Researcher: The target is small ribosomal subunit protein uS10 from Anaplasma phagocytophilum: MVTQKIYIELKAFDHGLLDRSARNIVLVAKRSGAKVNGPIFFPRRTAKFIVNRSTHVDKKSREQFEIRTHKRLISLPKANSAILQALMSLQLPAGVDVKVKVVGG

The starting antibody Fv, numbered sequentially along each chain, is: VH: QVQLVQSGAEVKKPGASVKVSCKASGYTFTDSDINWVRQAPGQGLEWMGWIDPDNGLTDYAQKVQGRVTMTADTSTSTAYMDLRSLRSDDTAVYYCARSLARNRFTLIDVWGQGTTVTVSS VL: DIVMTQTPLSLSVTPGQPASISCKSSQSLQVSEDMNLLYWYLQKPGQPPQLLIYEASNRFSGVPDRFSGSGSGTDFTLKISRVEAEDVGIYYCMQNFQSPPTFGQGTKVEIK

Here is the predicted structure of the unmutated complex.
């Protein structure tokens, strides 16, 4: 059976939803007999917005807003096609984005 | 709209190094991997590797492992491919190409214009 | 590495006639019943490759409906229902099921 390393990247604004989704993926992978590394916490991505309240630029009147994106990485060092099929069929809640990347060795 | 613009053609001698740049615009640079794919004259396409600009993770093709370094500068939205110890069979057009996430997997959707690297004595 | 084999390697087509290109992989590219990680690209003369078909059968944005992809597992086909002058170039299949991603040898399509 052909195996390869894969990364599973999860992103969400809601860290609780993200962590529950990450645990679910780890569980599915372990039931399939895969070794699981992670989840690994990546630094948060913070988007800052500057809003000017008038047509006249006034540095003191600027407001700054912050949106944070939480990110997790799960590594499967020896994934096979059965795990890929399980990941395709896995239902995740709205607001969680999943990206699967295949990696050499 | 989405655009990848590469540095100009290079002529090098065997044993030298080349660094090709790839400037991205029209999308959030850290959202997508940048792939490097080369094409020798009259030949097909050969994948060399990718870099994830968000975290610096890379994957290199075994044929170039140890001779290639892929980097990304998020402040300038520019990816770089540095190929060392050049040989005549490294003569090729080098493309950078963006990955797009679709249905949980990635595909390569946008390609740069290509950079011709010629290695000759 | 997964070997991708295209046939034919060269194809001369009368304008308006159909064309068909076969791509075979050395291993299955299927991740689910309806999903195969197989991609088709066109490289027009002097241009970088452009994506035509993703996941075996889905046309990418802006690709004319005369292009269609089919197949599953190890056997895949790209069809052009009516070849036009702008379709000239080299067609590549590619797999992204296993690292490294690999391409077929290419099929050169010319107008007769």
């Amino acid at each position: 059976m052909v195996t390869q390393k894969i990364y599973i990247e999860l992103k969400a604004f809601d860290h609780g939803l993200l962590d529950r989704s990450a645990r679910n993926i780890v569980l599915v992978a372990k039931r399939s007999g895969a070794k699981v590394n992670g989840p690994i916490f990546f630094p948060r991505r913070t988007a800052k917005f500057i809003v000017n309240r008038s047509t006249h630029v006034d540095k003191k009147s600027r407001e700054q807003f912050e949106i944070r994106t939480h990110k997790r990485l799960i590594s499967l060092p020896k994934a096979n096609s059965a795990i890929l099929q399980a990941l395709m069929s896995l239902q995740l809640p709205a607001g969680v984005d999943v990206k699967v990347k295949v990696v050499g060795g | 709209q989405v655009q990848l613009v590469q540095s100009g053609a290079e002529v090098k001698k065997p044993g030298a190094s080349v660094k090709v740049s790839c400037k991205a615009s029209g999308y959030t640079f850290t959202d997508s991997d940048i792939n490097w794919v080369r094409q020798a004259p009259g030949q097909g396409l050969e994948w060399m590797g990718w870099i994830d600009p968000d975290n610096g993770l890379t994957d290199y093709a075994q044929k170039v492992q140890g001779r290639v370094t892929m980097t990304a500068d998020t402040s300038t939205s520019t990816a770089y491919m540095d190929l060392r110890s050049l040989r005549s069979d490294d003569t090729a057009v080098y493309y950078c190409a963006r990955s797009l996430a679709r249905n949980r997997f990635t595909l390569i959707d946008v390609w740069g214009q290509g950079t011709t690297v010629t290695v000759s004595s | 590495d997964i070997v991708m084999t295209q046939t034919p390697l060269s194809l001369s087509v009368t304008p308006g006639q159909p064309a068909s290109i076969s791509c075979k992989s050395s291993q299955s590219l299927q991740v689910s019943e309806d999903m195969n990680l197989l991609y088709w690209y066109l490289q027009k003369p002097g241009q970088p490759p452009q994506l035509l078909i993703y996941e075996a059968s889905n046309r990418f944005s802006g690709v004319p409906d005369r292009f269609s992809g089919s197949g599953s597992g190890t056997d895949f086909t790209l069809k052009i229902s009516r070849v036009e002058a702008e379709d000239v170039g080299i067609y590549y299949c590619m797999q992204n099921f296993q690292s490294p991603p690999t391409f077929g040898q290419g099929t050169k399509v010319e107008i007769k």

Modeller: All structures and binding effects here are computed, with none tested by experiment.

Researcher: Which way does isoleucine in place of heavy-chain Phe105 shift affinity?

Modeller: Downward; predicted affinity drops sharply. The phenyl ring lies against the target's hydrophobic Leu84, Met88 and Val100. Isoleucine may fill that space less well, but the design has no reliable pose to inspect.

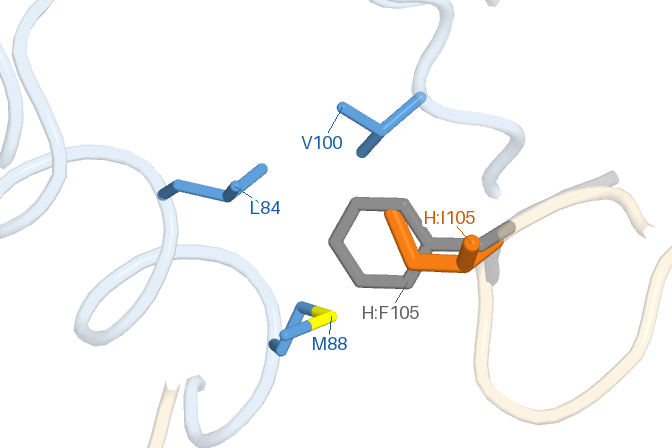
Isoleucine (orange) in place of heavy-chain Phe105 (gray), with target Leu84, Met88 and Val100 (blue). Each close-up shows one of several predicted models, with close polar atoms joined by dashes; only those that persist from model to model count as bonds in the text.

Researcher: Is binding diminished with serine in place of heavy-chain Asn55 and tyrosine in place of heavy-chain Thr106?

Modeller: Yes, predicted binding is diminished. Serine only grazes target Phe42, where asparagine packed, and tyrosine loses threonine's contact with target Lys99. Either loss could contribute.

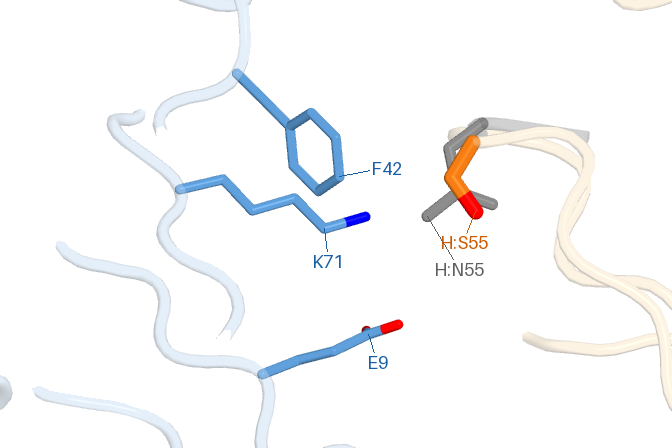
Serine in place of heavy-chain Asn55, with target Glu9, Phe42 and Lys71.

Researcher: Is complex formation favoured or disfavoured by valine and proline in place of heavy-chain Ala101 and Thr106, plus isoleucines in place of light-chain Glu33 and Phe97?

Modeller: Favoured, in the prediction, making this design the incumbent. Valine keeps alanine's contact with target Lys99, while proline merely brushes target Val100. Light-chain Ile97 retains the backbone hydrogen bond to target Gln4 but loses target Leu84, and light-chain position 33 still makes no lasting contact. These contacts don't explain the gain.

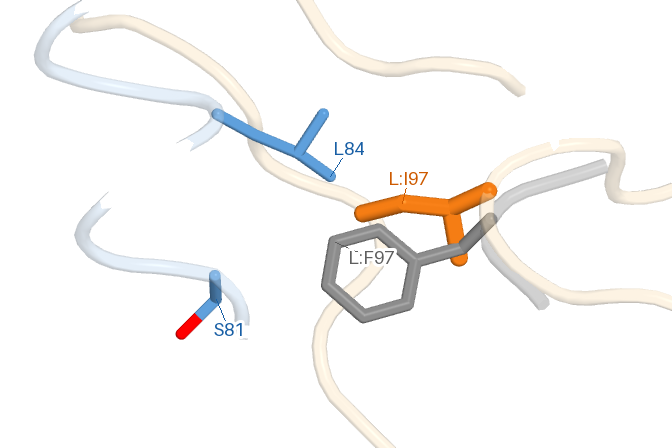
Isoleucine in place of light-chain Phe97, with target Ser81 and Leu84.

Researcher: On this incumbent, how does isoleucine in place of heavy-chain Phe105 shift affinity?

Modeller: Neither way; affinity is likely unchanged, so the incumbent stays. Isoleucine loses target Leu84 but still reaches Met88 and Val100. Its cost apparently depends on the surrounding binder residues.

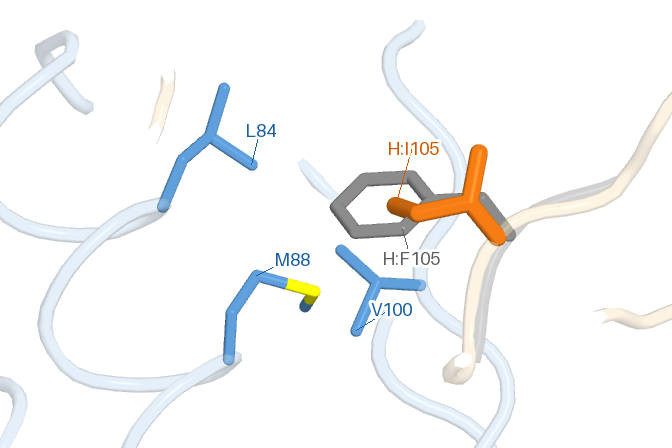
Isoleucine in place of heavy-chain Phe105, with target Leu84, Met88 and Val100.

Researcher: Is binding diminished with alanine and isoleucine in place of heavy-chain Asp52 and Leu57, plus threonine and glutamine in place of light-chain Gln30 and Ile97?

Modeller: Yes, predicted binding falls greatly. Alanine cannot form aspartate's salt bridge with target Lys101. The other substituted positions have unchanged contacts, making that bridge the likeliest cause, though it isn't isolated.

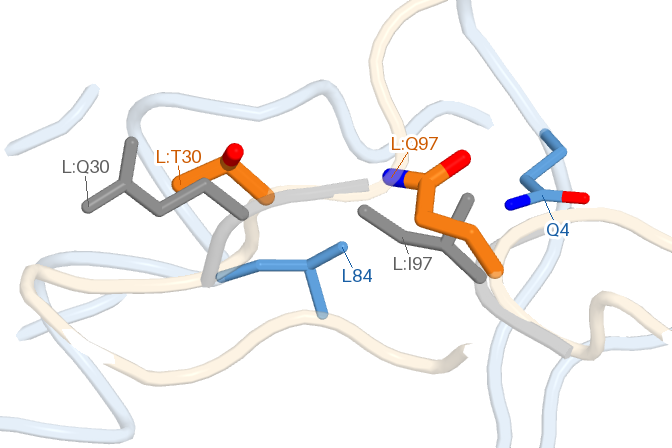
Glutamine and threonine in place of light-chain Ile97 and Gln30, with target Gln4 and Leu84.

Researcher: Is complex formation favoured by isoleucine in place of heavy-chain Phe105 with serine in place of light-chain Asn96?

Modeller: It is predicted to be unaffected, and neither is kept. Isoleucine again gives up target Leu84, while serine, like asparagine, only skims target Val102.

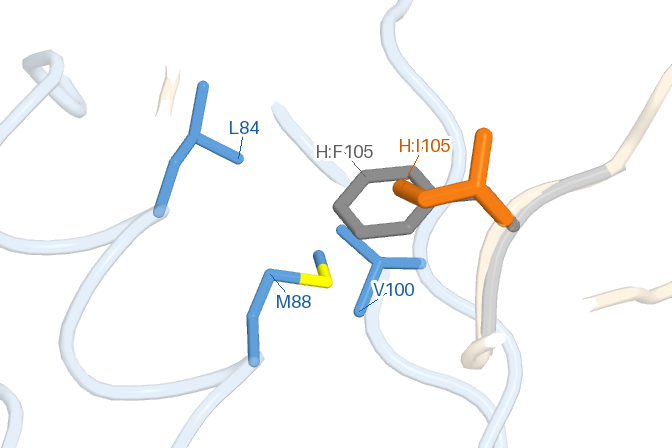
Isoleucine in place of heavy-chain Phe105, with target Leu84, Met88 and Val100.

Researcher: Which way does aspartate in place of heavy-chain Asn55 move affinity?

Modeller: Expected affinity holds level, and the incumbent stands. Aspartate keeps the contact with target Phe42 and adds a salt bridge to Lys71, but repulsion from the target's nearby Glu9 may cancel the benefit.

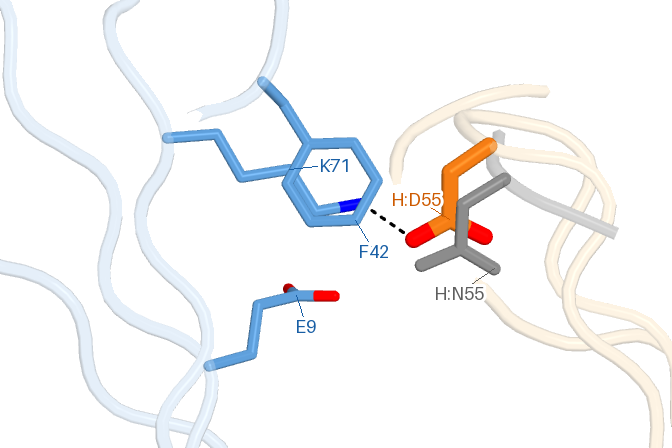
Aspartate in place of heavy-chain Asn55, with target Glu9, Phe42 and Lys71.

Researcher: Is binding diminished with glutamine, tryptophan and isoleucine in place of heavy-chain Asp54, Asn55 and Arg104, plus leucine in place of light-chain Val31?

Modeller: Yes, severely in the prediction, with no dependable pose. Aspartate paired with target Lys71, and arginine hydrogen-bonded to the backbone of target Leu87 and Leu90. Their replacements lack that chemistry, though no single substitution can be blamed.

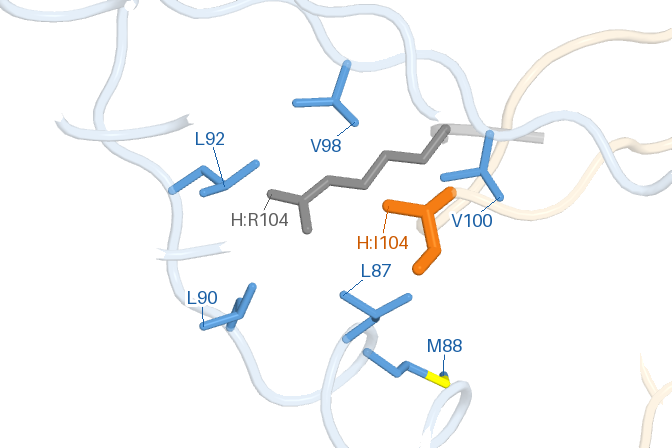
Isoleucine in place of heavy-chain Arg104, with target Leu87, Leu90, Val98 and Val100.

Researcher: Does arginine in place of light-chain Met35 favour or disfavour the complex?

Modeller: Neither, as modelled, so it isn't adopted. Methionine rests against target Met88 and arginine hardly reaches it, suggesting that contact is dispensable.

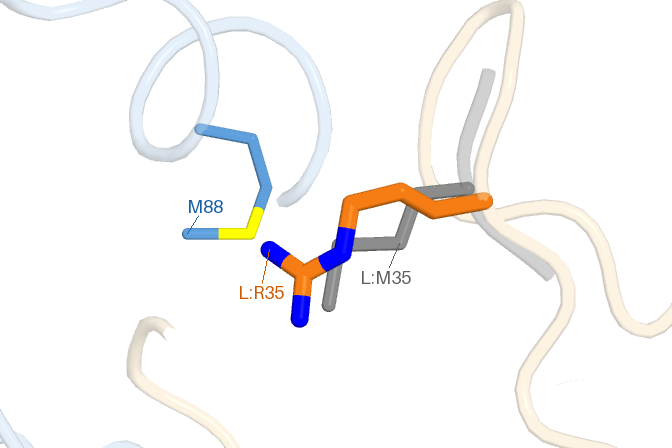
Arginine in place of light-chain Met35, with target Met88.

Researcher: Where does affinity go with glycine and methionine in place of heavy-chain Asp59 and Asn103?

Modeller: Likely far downward, and the pose becomes uncertain. Aspartate lay against target Val103 and hydrogen-bonded to the Gly104 backbone, whereas asparagine only grazed target Met88. Losing the aspartate side chain is the more plausible cause.

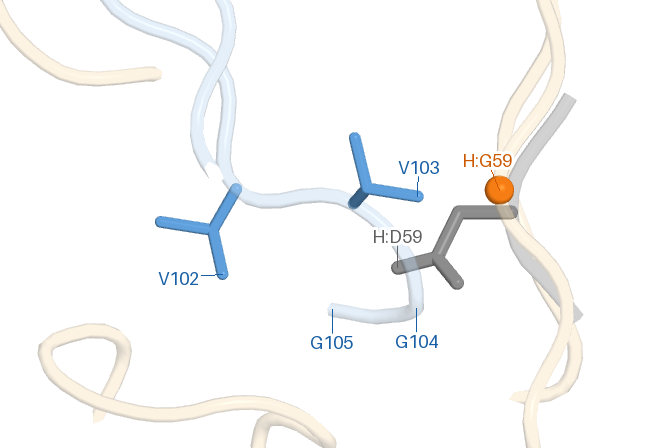
Glycine in place of heavy-chain Asp59, with target Val103 and Gly104.

Researcher: Is binding diminished by combining isoleucine in place of heavy-chain Phe105 with arginine in place of light-chain Met35?

Modeller: No; predicted binding is slightly enhanced, and this becomes the incumbent. Isoleucine retains only target Met88, which arginine just brushes, while heavy-chain Pro106 gains contact with target Lys99. Each substitution was neutral alone, and the contacts don't clearly explain the gain.

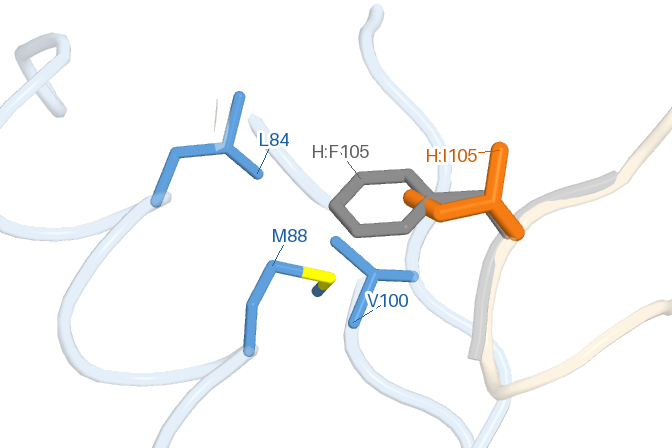
Isoleucine in place of heavy-chain Phe105, with target Leu84, Met88 and Val100.

Researcher: Which way does isoleucine in place of heavy-chain Arg104 shift affinity on its own?

Modeller: Steeply downward, by prediction. Isoleucine keeps the contact with target Val98 and the backbone pairing with Val100, but its side chain cannot donate hydrogen bonds to the backbone of target Leu87 and Leu90. Those bonds appear to anchor the loop.

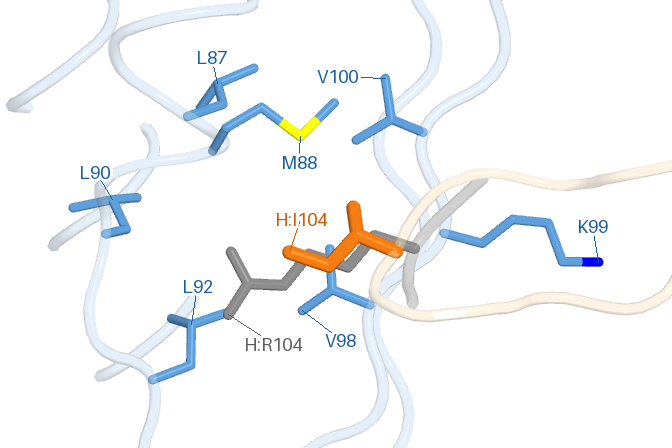
Isoleucine in place of heavy-chain Arg104, with target Leu87, Leu90, Val98 and Val100.

Researcher: Is binding diminished with leucines in place of light-chain Val31 and Gln98?

Modeller: No, computed binding is about the same, and the incumbent remains. The first leucine still meets target Leu84 and Met88, the second target Val2 and Gln4, so extra hydrophobicity seems to add little.

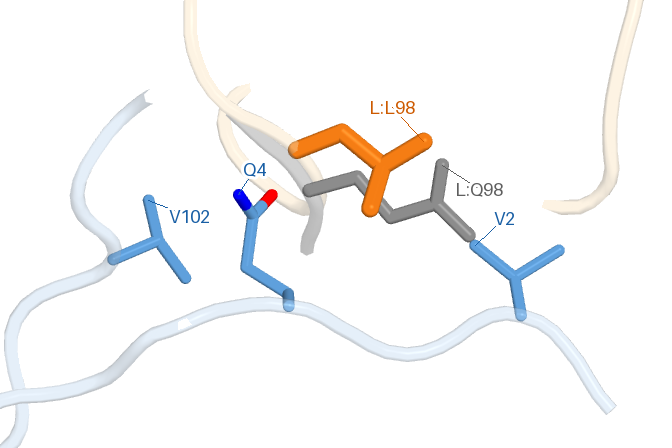
Leucine in place of light-chain Gln98, with target Val2, Gln4 and Val102.

Researcher: Is complex formation favoured or disfavoured by serine in place of light-chain Asn96?

Modeller: Slightly favoured, as modelled, and serine is carried forward. Asparagine has no steady contact in this background, and serine only skims target Val102, too little to explain the gain.

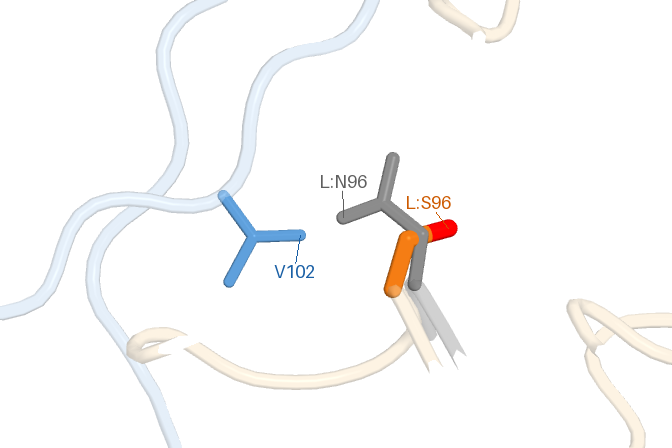
Serine in place of light-chain Asn96, with target Val102.

Researcher: How does affinity shift with arginine, glutamine and phenylalanine in place of heavy-chain Leu57, Arg104 and Ile105, plus lysine in place of light-chain Ser99?

Modeller: It likely drops greatly, and no trustworthy pose emerges. The apparent arginine anchor is gone. Leucine's packing against target Tyr7 and serine's hydrogen bond to the target Gly104 backbone may also suffer.

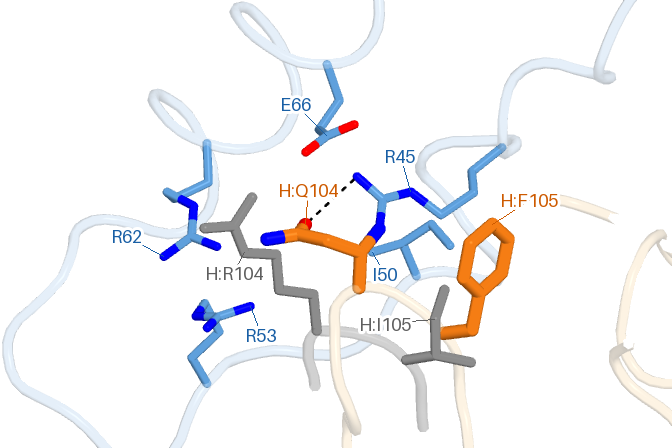
Glutamine and phenylalanine in place of heavy-chain Arg104 and Ile105, old binder overlaid on the new pose, with target Arg45, Ile50 and Arg53.

Researcher: Is binding diminished with tyrosine in place of heavy-chain Asp52, phenylalanines in place of heavy-chain Asn55 and Pro106, and histidine in place of light-chain Gln98?

Modeller: Yes, predicted binding is far weaker, with the pose unresolved. The original residues met target Lys101, Phe42, Lys99 and Gln4, respectively. Losing the Lys101 salt bridge or crowding the interface with rings could be responsible.

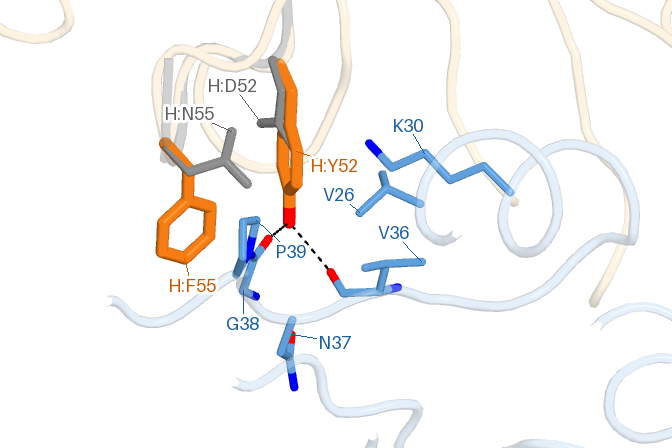
Tyrosine and phenylalanine in place of heavy-chain Asp52 and Asn55, old binder overlaid on the new pose, with target Val26, Lys30 and Val36.

Researcher: Which design is best overall?

Modeller: The incumbent carrying heavy-chain Val101, Ile105 and Pro106 with light-chain Ile33, Arg35, Ser96 and Ile97: VH: QVQLVQSGAEVKKPGASVKVSCKASGYTFTDSDINWVRQAPGQGLEWMGWIDPDNGLTDYAQKVQGRVTMTADTSTSTAYMDLRSLRSDDTAVYYCARSLVRNRIPLIDVWGQGTTVTVSS VL: DIVMTQTPLSLSVTPGQPASISCKSSQSLQVSIDRNLLYWYLQKPGQPPQLLIYEASNRFSGVPDRFSGSGSGTDFTLKISRVEAEDVGIYYCMQSIQSPPTFGQGTKVEIK

It is predicted to bind far better than the start, through a confidently modelled interface.

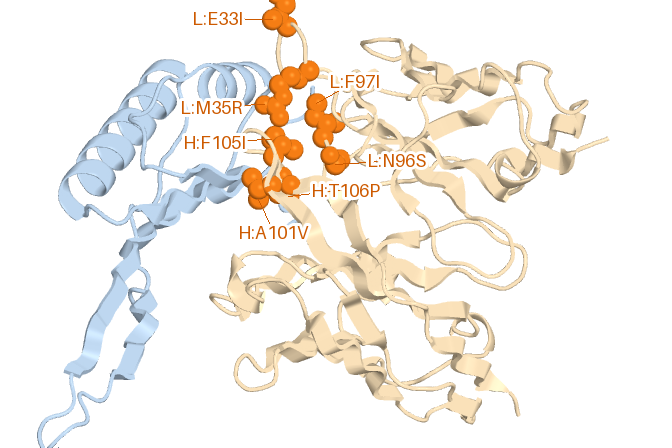
The whole final complex, target pale blue and binder pale orange, with substituted side chains as orange spheres.

Researcher: What does this target want from a binder?

Modeller: The predictions most clearly favour heavy-chain Arg104, donating hydrogen bonds to the backbone of target Leu87 and Leu90. Combined substitutions suggest keeping acidic heavy-chain Asp52 and Asp54 for target Lys101, Arg45 and Lys71, and small hydrogen-bonding residues, heavy-chain Asp59 and light-chain Ser99, for target Gly104. Target Met88 suits a hydrophobic partner at heavy-chain 105, with isoleucine acceptable only in some backgrounds, while compact heavy-chain Val101 and Pro106 fit against target Lys99. The predictions argue against stripping those polar contacts, and more tentatively against aromatic rings at heavy-chain 55 and 106.